# Side-chain replacements in a minibinder against UbiE

The surface that the binder covered on its target, the bacterial ubiquinone/menaquinone biosynthesis C-methylase UbiE, consisted mainly of two helical regions and a loop. Leucines and aromatic residues made much of it hydrophobic, while several arginines supplied positive charge.

Target sequence: MSEPDTSTGHRLSNPIRGRLNAATLRAVDRYAHLLVGARKRVLFADLPDQVVEIGPGTGANLRYYRPGTRLVAIEPNVHMHGPLRAAARRHVIDLELRAGSAERIALPDACVDAVVSTLVLCTVPDPVAAVEEAWRVLRPGGRLLFLEHVRADGGYGRLQRLAARPWHWLFEGCDVRRDTERAIRDAGFTSVELQRYSMRSAFLPINPQIAGTAIR

Starting binder, 70 residues: DDDDDDSDEDYDDDIFISIFFFELMRLMIRKAGEDDDVDDDEVEETLEMIDKYQENVLSQLDVMRELNNQ

The predicted pose of the binder on its target:
Amino acid sequence: MSEPDTSTGHRLSNPIRGRLNAATLRAVDRYAHLLVGARKRVLFADLPDQVVEIGPGTGANLRYYRPGTRLVAIEPNVHMHGPLRAAARRHVIDLELRAGSAERIALPDACVDAVVSTLVLCTVPDPVAAVEEAWRVLRPGGRLLFLEHVRADGGYGRLQRLAARPWHWLFEGCDVRRDTERAIRDAGFTSVELQRYSMRSAFLPINPQIAGTAIR
Amino acid sequence: DDDDDDSDEDYDDDIFISIFFFELMRLMIRKAGEDDDVDDDEVEETLEMIDKYQENVLSQLDVMRELNNQ
């Protein structure tokens, strides 16, 4: 998490950059719904009553959850908490909000049947630890449901490499070159089923993506 | 404003933000090209790729907006 402007958590030291990030997140949320919403509806079609979501941000996924879903939200960025609560009210979600880290989830071993992670493993300091914590809190037979951007090969990988440093700065630690698929496959799940695809958005470095399910 | 979730104004905002981010991406790529370790051919090929993706994304948004107006 070595962003150029991460000195001591004074997020207001660059309010123009903060406003650009908010507009970008809204545009990404609209694109994600337009371009991959059908995929998310399938991915989230059979969720249990309680779901742990790591990094829900402003709550872009809540529209896909059944009303009355009990959501335990692991969101360290407190600037997301207001919008997330508003989304929970709109979609009738029973929100339990925690500011802690996905790398150390304050839940017991084997206590939930579903963990959701979308477009967040690029920004956590240790994605291996975050995926291992998701595995730990899942019961046997429970599912990590994921949609994440990944490093691409070839010319698209070149674009990601060239844009990596300014993207990381602009999006507060998003690492577009991360091999997130390997982190998931190496975490000890009994099966991992996924599809690789492109989101086809203007936010080019995050267009290469995977979506799927890993079963404990 | 009393926006509907899928109003024409939302698609206009998406198009505007997309154009902004394509230009921002070009700036990022050109800035990376100032590094001696980055080949000029890599930069040029990447900029050409961005041009192609921009046309595809904007055409896709136009089609989505036309379908929403029906």
């Amino acid at each position: 998490m070595s962003e150029p402007d991460t000195s001591t958590g004074h997020r207001l030291s660059n309010p123009i950059r903060g406003r650009l990030n908010a507009a970008t997140l809204r545009a990404v949320d609209r694109y994600a719904h337009l371009l991959v919403g059908a995929r998310k509806r399938v991915l989230f079609a059979d969720l249990p009553d309680q779901v742990v979501e790591i990094g829900p941000g402003t709550g872009a996924n809540l529209r896909y959850y059944r009303p009355g879903t009990r959501l335990v939200a692991i969101e360290p960025n407190v600037h997301m908490h207001g919008p997330l609560r508003a989304a929970a009210r709109r979609h009738v979600i029973d929100l339990e909000l925690r500011a802690g880290s996905a790398e150390r989830i304050a839940l017991p071993d084997a206590c939930v049947d579903a963990v959701v992670s979308t477009l967040v493993l690029c920004t956590v300091p240790d994605p291996v630890a975050a995926v291992e914590e998701a595995w730990r809190v899942l019961r046997p037979g429970g599912r990590l449901l994921f949609l994440e951007h990944v490093r691409a090969d070839g010319g698209y990988g070149r674009l990601q490499r060239l844009a990596a440093r300014p993207w990381h700065w602009l999006f507060e630690g998003c690492d577009v070159r991360r091999d997130t698929e390997r982190a998931i496959r190496d975490a000890g799940f009994t099966s991992v089923e996924l599809q690789r695809y492109s989101m086809r958005s203007a936010f080019l470095p995050i267009n290469p993506q995977i979506a799927g399910t890993a079963i404990r | 404003d009393d926006d509907d979730d899928d109003s024409d104004e939302d698609y206009d905002d998406d198009i505007f933000i997309s154009i902004f981010f394509f230009e921002l991406m070009r700036l990022m790529i050109r800035k990376a090209g100032e590094d001696d370790d980055v080949d000029d051919d890599e930069v040029e090929e990447t900029l050409e790729m961005i041009d192609k993706y921009q046309e595809n994304v904007l055409s896709q948004l136009d089609v989505m907006r036309e379908l929403n107006n029906q």

The binder met this surface mostly through two helices. Each trial altered the parent sequence, meaning the best binder found up to that point. All structures and outcomes described here were predicted computationally, not measured.

## Trial 1

With I to W at position 50 installed, the design was predicted to be a far inferior binder. In helix 2, I50 had rested against target L204, whereas the variant could not be placed reliably on the target. The bulky indole may not have fitted a space suited to isoleucine. The parent sequence was kept.

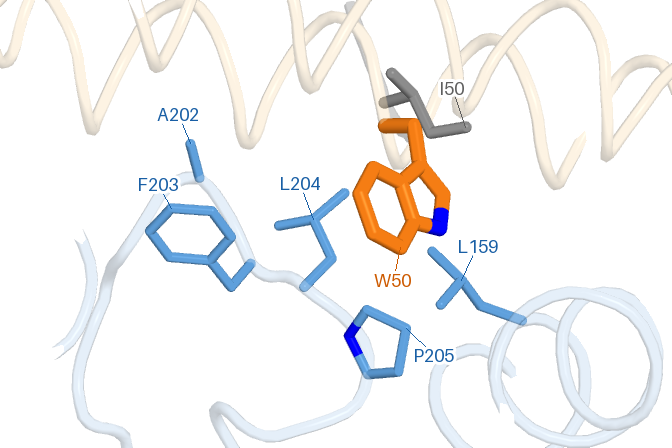
I to W at position 50, overlaid on the parent pose, with the old side chain gray, the new one orange, and target residues including L159 and L204 blue. The close-ups each come from a single predicted structure, whose polar contacts are dashed; the text counts only contacts that most of the models share.

## Trial 2

Combining F to Y at position 20, E to T at position 42 and E to F at position 45 gave a large loss of predicted affinity. Binder F20 had only grazed target L20, but E42 and E45 in helix 2 had formed salt bridges with target R161 and R158, respectively. No dependable complex emerged. Removing both acids was a plausible cause, although no replacement was tested alone.

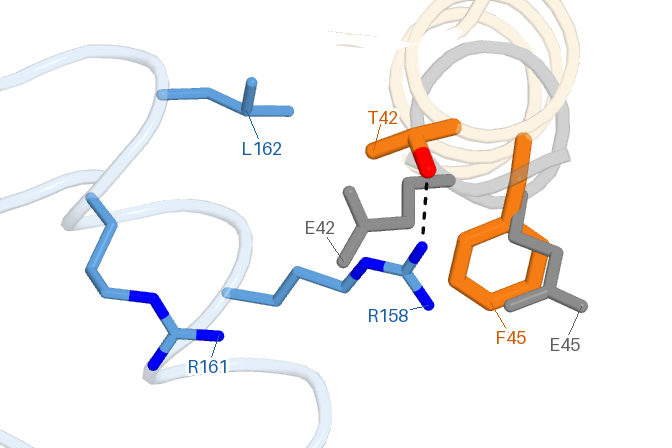
E to T at position 42 and E to F at position 45, with target R158, R161 and L162.

## Trial 3

When the binder acquired T to E at position 46, the modelled complex became far less stable. T46 in helix 2 had hydrogen-bonded to target R158 while touching target L159 and L162. The variant's binding position was uncertain. Despite the nearby arginine, a longer, charged side chain probably sat poorly against the leucines.

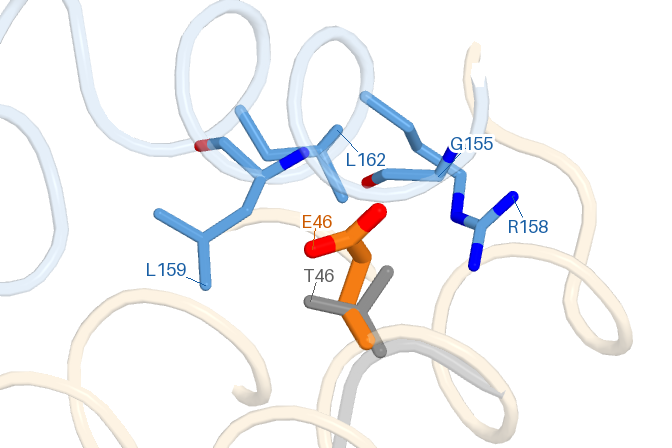
T to E at position 46, overlaid on the parent pose, with target R158, L159 and L162.

## Trial 4

With V to L at position 38, the design was expected to bind far more weakly. V38, in the loop between the binder's helices, had leaned on target L162, and the variant yielded no trustworthy arrangement. The contacts did not explain why so conservative a replacement cost so much. The starting design remained the parent sequence.

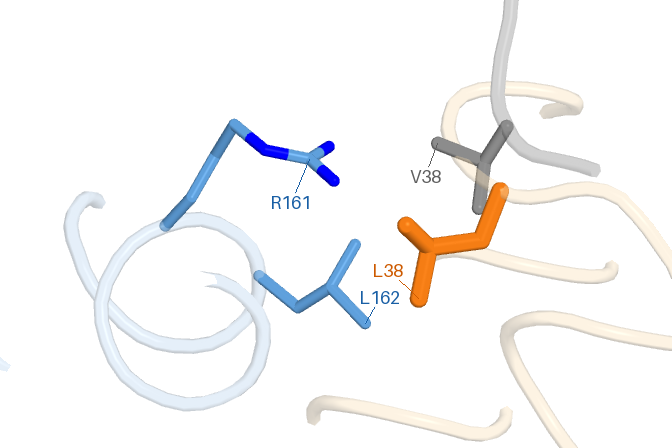
V to L at position 38, overlaid on the parent pose, with target R161 and L162.

## Trial 5

The replacement M to E at position 25 brought a gain in predicted affinity. In helix 1, M25 had lain against target W167 and P205. E25 kept the proline contact, touched target L204 and hydrogen-bonded to its backbone, while binder Y11 lost contact with target L34.

Loops often leave backbone NH groups available, and a carboxylate is a much better acceptor for them than methionine. That bond probably helped anchor the helix. E25 was carried forward.

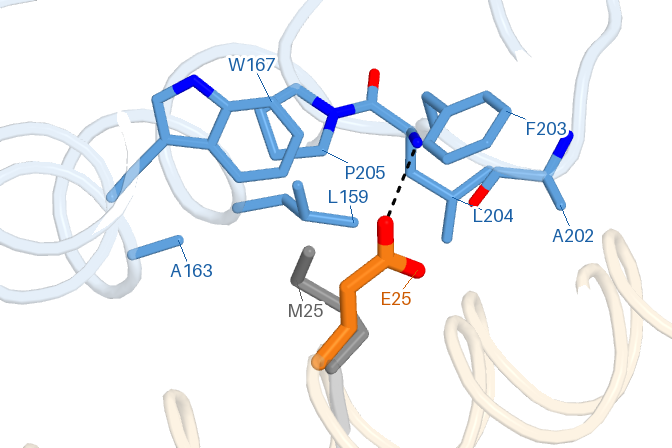
M to E at position 25, with target residues including W167, L204 and P205.

## Trial 6

Once the binder acquired D to Y at position 6, the complex was predicted to be more stable. D6, in the acidic N-terminal loop, had made no lasting contact, but Y6 settled against target L34. Binder D3 also gained a salt bridge with target R41, while binder S18 lost its hydrogen bond to target Y31. The ring plausibly gave the loop a hydrophobic foothold, and Y6 joined the parent sequence.

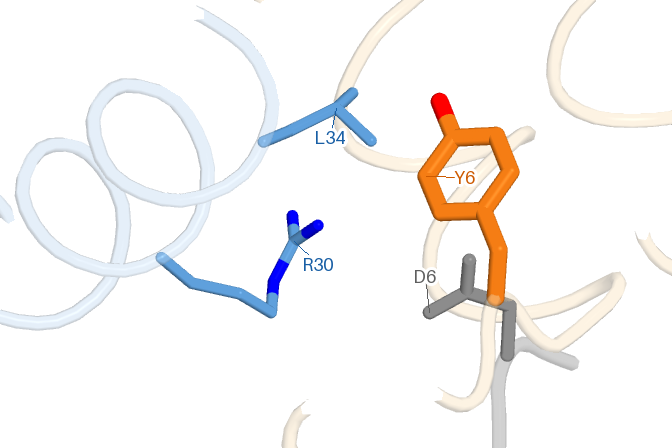
D to Y at position 6, with target R30 and L34.

## Trial 7

With Y to I at position 6, S to F at position 18 and E to A at position 25 installed, the binder was predicted to be far inferior. Y6 had covered target L34, S18 had brushed target Y31 and A202, and E25 had bonded to the target L204 backbone. The variant had no convincing placement. Alanine could not supply the glutamate's hydrogen bond, and phenylalanine may have crowded the interface, but these effects could not be separated. All three replacements were discarded.

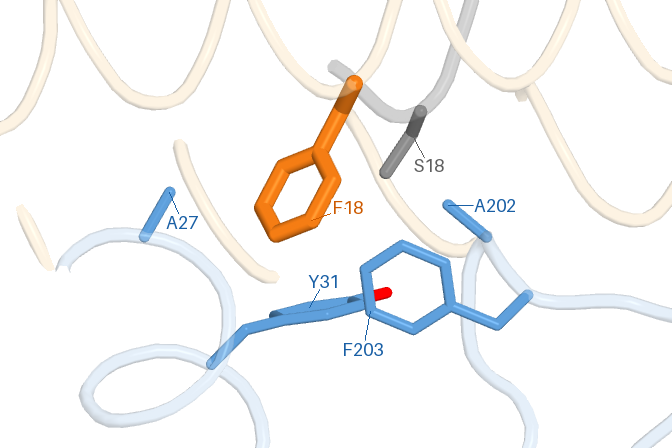
S to F at position 18, with target A27, Y31, A202 and F203.

## Trial 8

The variant with F to W at position 21, V to I at position 57 and M to P at position 64 lost predicted affinity. Like F21, W21 touched target W167, F171 and F203, but it exchanged target A202 for T24 and L170. I57 kept target S201 and added R200. P64 gave up the methionine's contact with target L34, and binder L24 parted from target L170. Proline tends to disrupt helices, making it a reasonable but unproven suspect. The parent sequence stood.

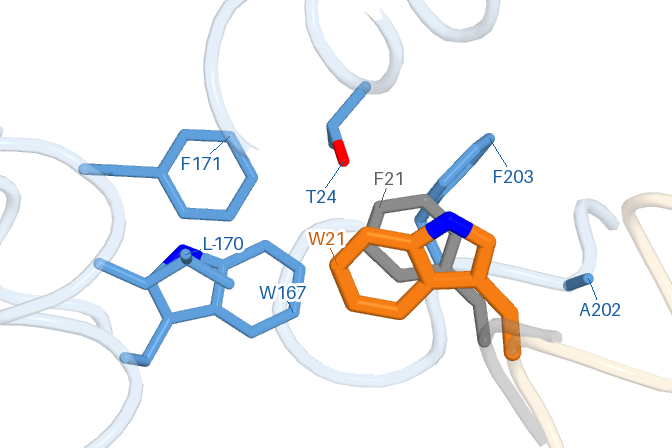
F to W at position 21, with target residues including W167, L170, F171 and F203.

## Trial 9

After Y to M at position 6, the modelled complex was about as stable as before. Methionine covered target L34 as tyrosine had, suggesting that a ring was not essential. Binder D4 took over from D3 in pairing with target R41 and also hydrogen-bonded to target H33. Y6 was retained.

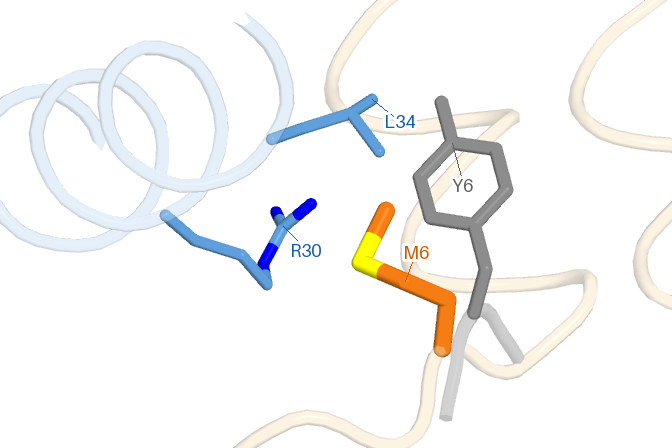
Y to M at position 6, with target R30 and L34.

## Trial 10

With M to F at position 49, the design was predicted to be an equivalent binder. In helix 2, F49 preserved the contacts with target G155 and Y156, and both it and binder I50 reached target L159. The salt bridge from binder D3 to target R41 disappeared. Either hydrophobic side chain apparently served this patch, and M49 stayed.

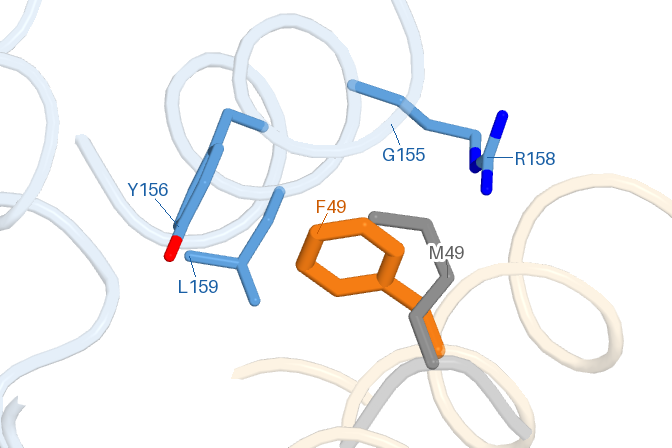
M to F at position 49, with target G155, Y156, R158 and L159.

## Trial 11

Together, V to W at position 38, Y to H at position 53 and Q to R at position 60 caused a large drop in predicted affinity. W38 met target R158 and L159 instead of L162. H53 kept target L204 and gained R200 and a hydrogen bond to the S201 backbone, but lost Y156. R60 still bonded to the target R200 backbone and reached target L35, yet brought positive charge close to R200. Repulsion and rearranged packing may both have contributed, and none of the replacements was kept.

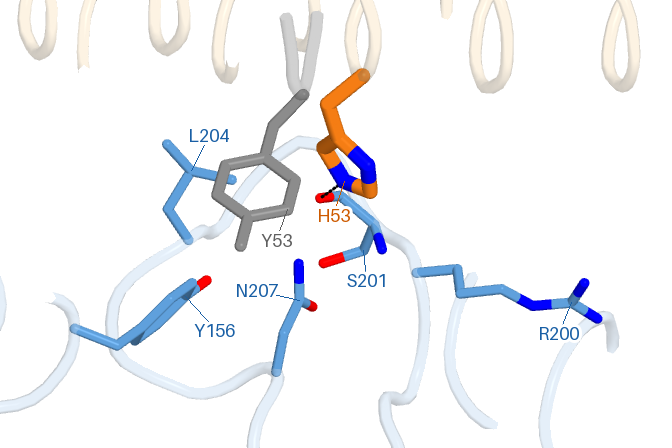
Y to H at position 53, with target residues including Y156, R200, S201 and L204.

## Trial 12

When the binder took on E to R at position 42, T to D at position 46 and M to E at position 64, the computed complex was far less stable. R42 forfeited the salt bridge to target R161 and set a like charge beside target R158. D46 paired with that arginine but lost the threonine's packing against target L159 and L162. E64 still touched target L34, now with a charged side chain. The new salt bridge seemingly could not offset the other changes, and the parent sequence was retained.

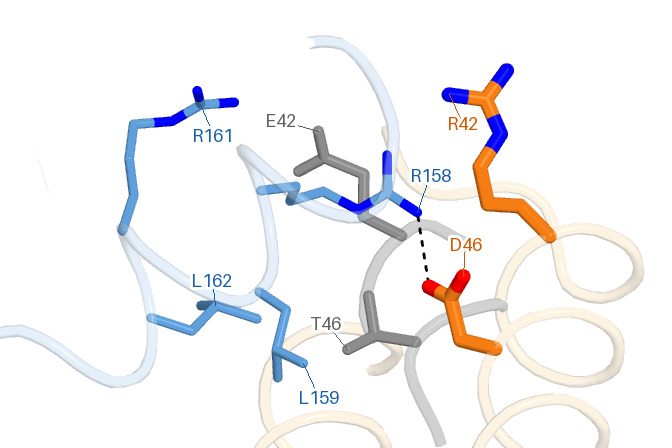
E to R at position 42 and T to D at position 46, with target R158, L159, R161 and L162.

## Trial 13

With D to V at position 5, D to F at position 14 and S to A at position 18 installed, the design was predicted to be a superior binder. In helix 1, F14 traded a salt bridge with target R30 for packing across target R30, Y31 and L34. V5 made a backbone hydrogen bond to target R30, where D5 had lacked a steady partner, and A18 only skimmed target A202. Binder D4 engaged target H33 and R41, and binder Y6 bonded to the target L34 backbone.

Aromatic coverage of this helix was an attractive explanation, though the gain belonged to the set. All three replacements entered the parent sequence.

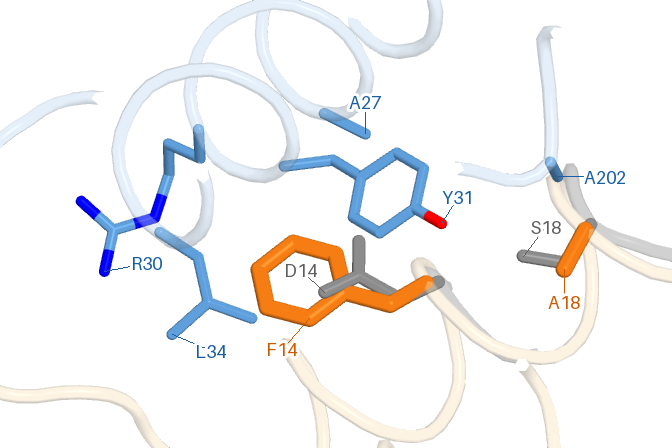
D to F at position 14 and S to A at position 18, with target residues including R30, Y31, L34 and A202.

## Trial 14

The replacement V to N at position 57 left predicted affinity about level. V57 in helix 2 had rested on target S201, whereas N57 hydrogen-bonded to target Y31 and the R200 backbone. An amide must shed water to form such bonds, which may have cancelled their benefit. V57 was kept.

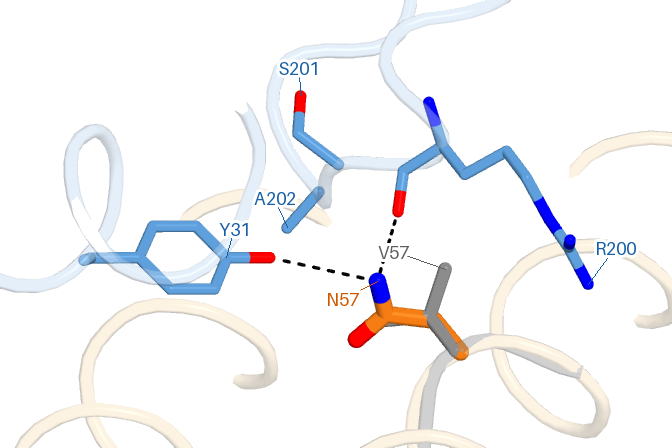
V to N at position 57, with target Y31, R200, S201 and A202.

## Trial 15

Given Y to F at position 6, the complex was expected to be about as stable as before. F6 lost the hydrogen bond to the target L34 backbone but still lay against target R30 and L34, and added H33. The hydroxyl therefore seemed dispensable. The parent sequence was unchanged.

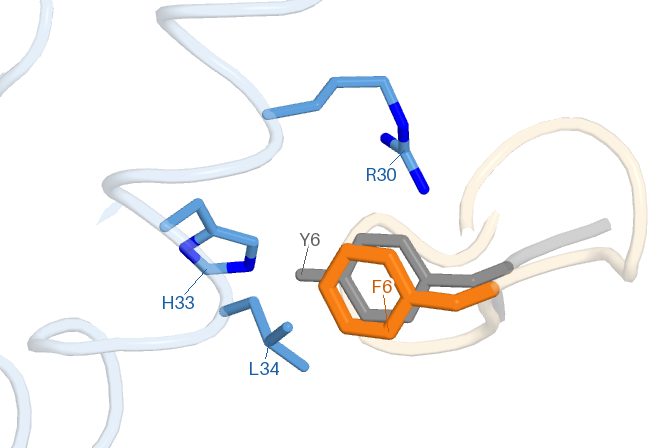
Y to F at position 6, with target R30, H33 and L34.

## What the target wanted from a binder

The best design came from trial 13 and was predicted to bind far better than the start, with a confidently modelled interface. It carried the new residues V5, Y6, F14, A18 and E25.

Final sequence: DDDDVYSDEDYDDFIFIAIFFFELERLMIRKAGEDDDVDDDEVEETLEMIDKYQENVLSQLDVMRELNNQ

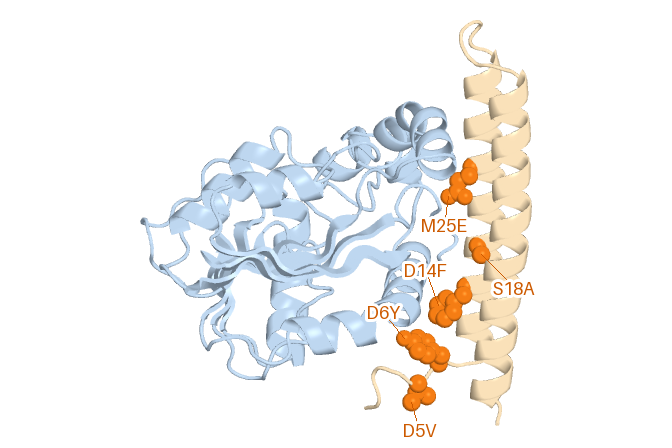
The final complex, with the target pale blue, the binder pale orange and side chains that differ from the start as orange spheres.

The predictions favored glutamate at binder position 25, facing the target L204 backbone, and a sizeable hydrophobic side chain at position 6, where tyrosine, methionine and phenylalanine all covered target L34. Binder F14, introduced with V5 and A18, extended that coverage. Binder F21, F22, M28, I50 and Y53 supplied much of the remaining hydrophobic interface, while E42 and E45 matched target R161 and R158. Position 49 accepted methionine or phenylalanine, and position 57 valine or asparagine.

The predictions disfavored tryptophan at position 50, glutamate at 46 and even leucine at 38, all sites where the original beta-branched residue fared much better. Less certainly, because the replacements came in groups, they argued against positive charge beside the target's arginines, bulk at position 18 and proline in helix 2.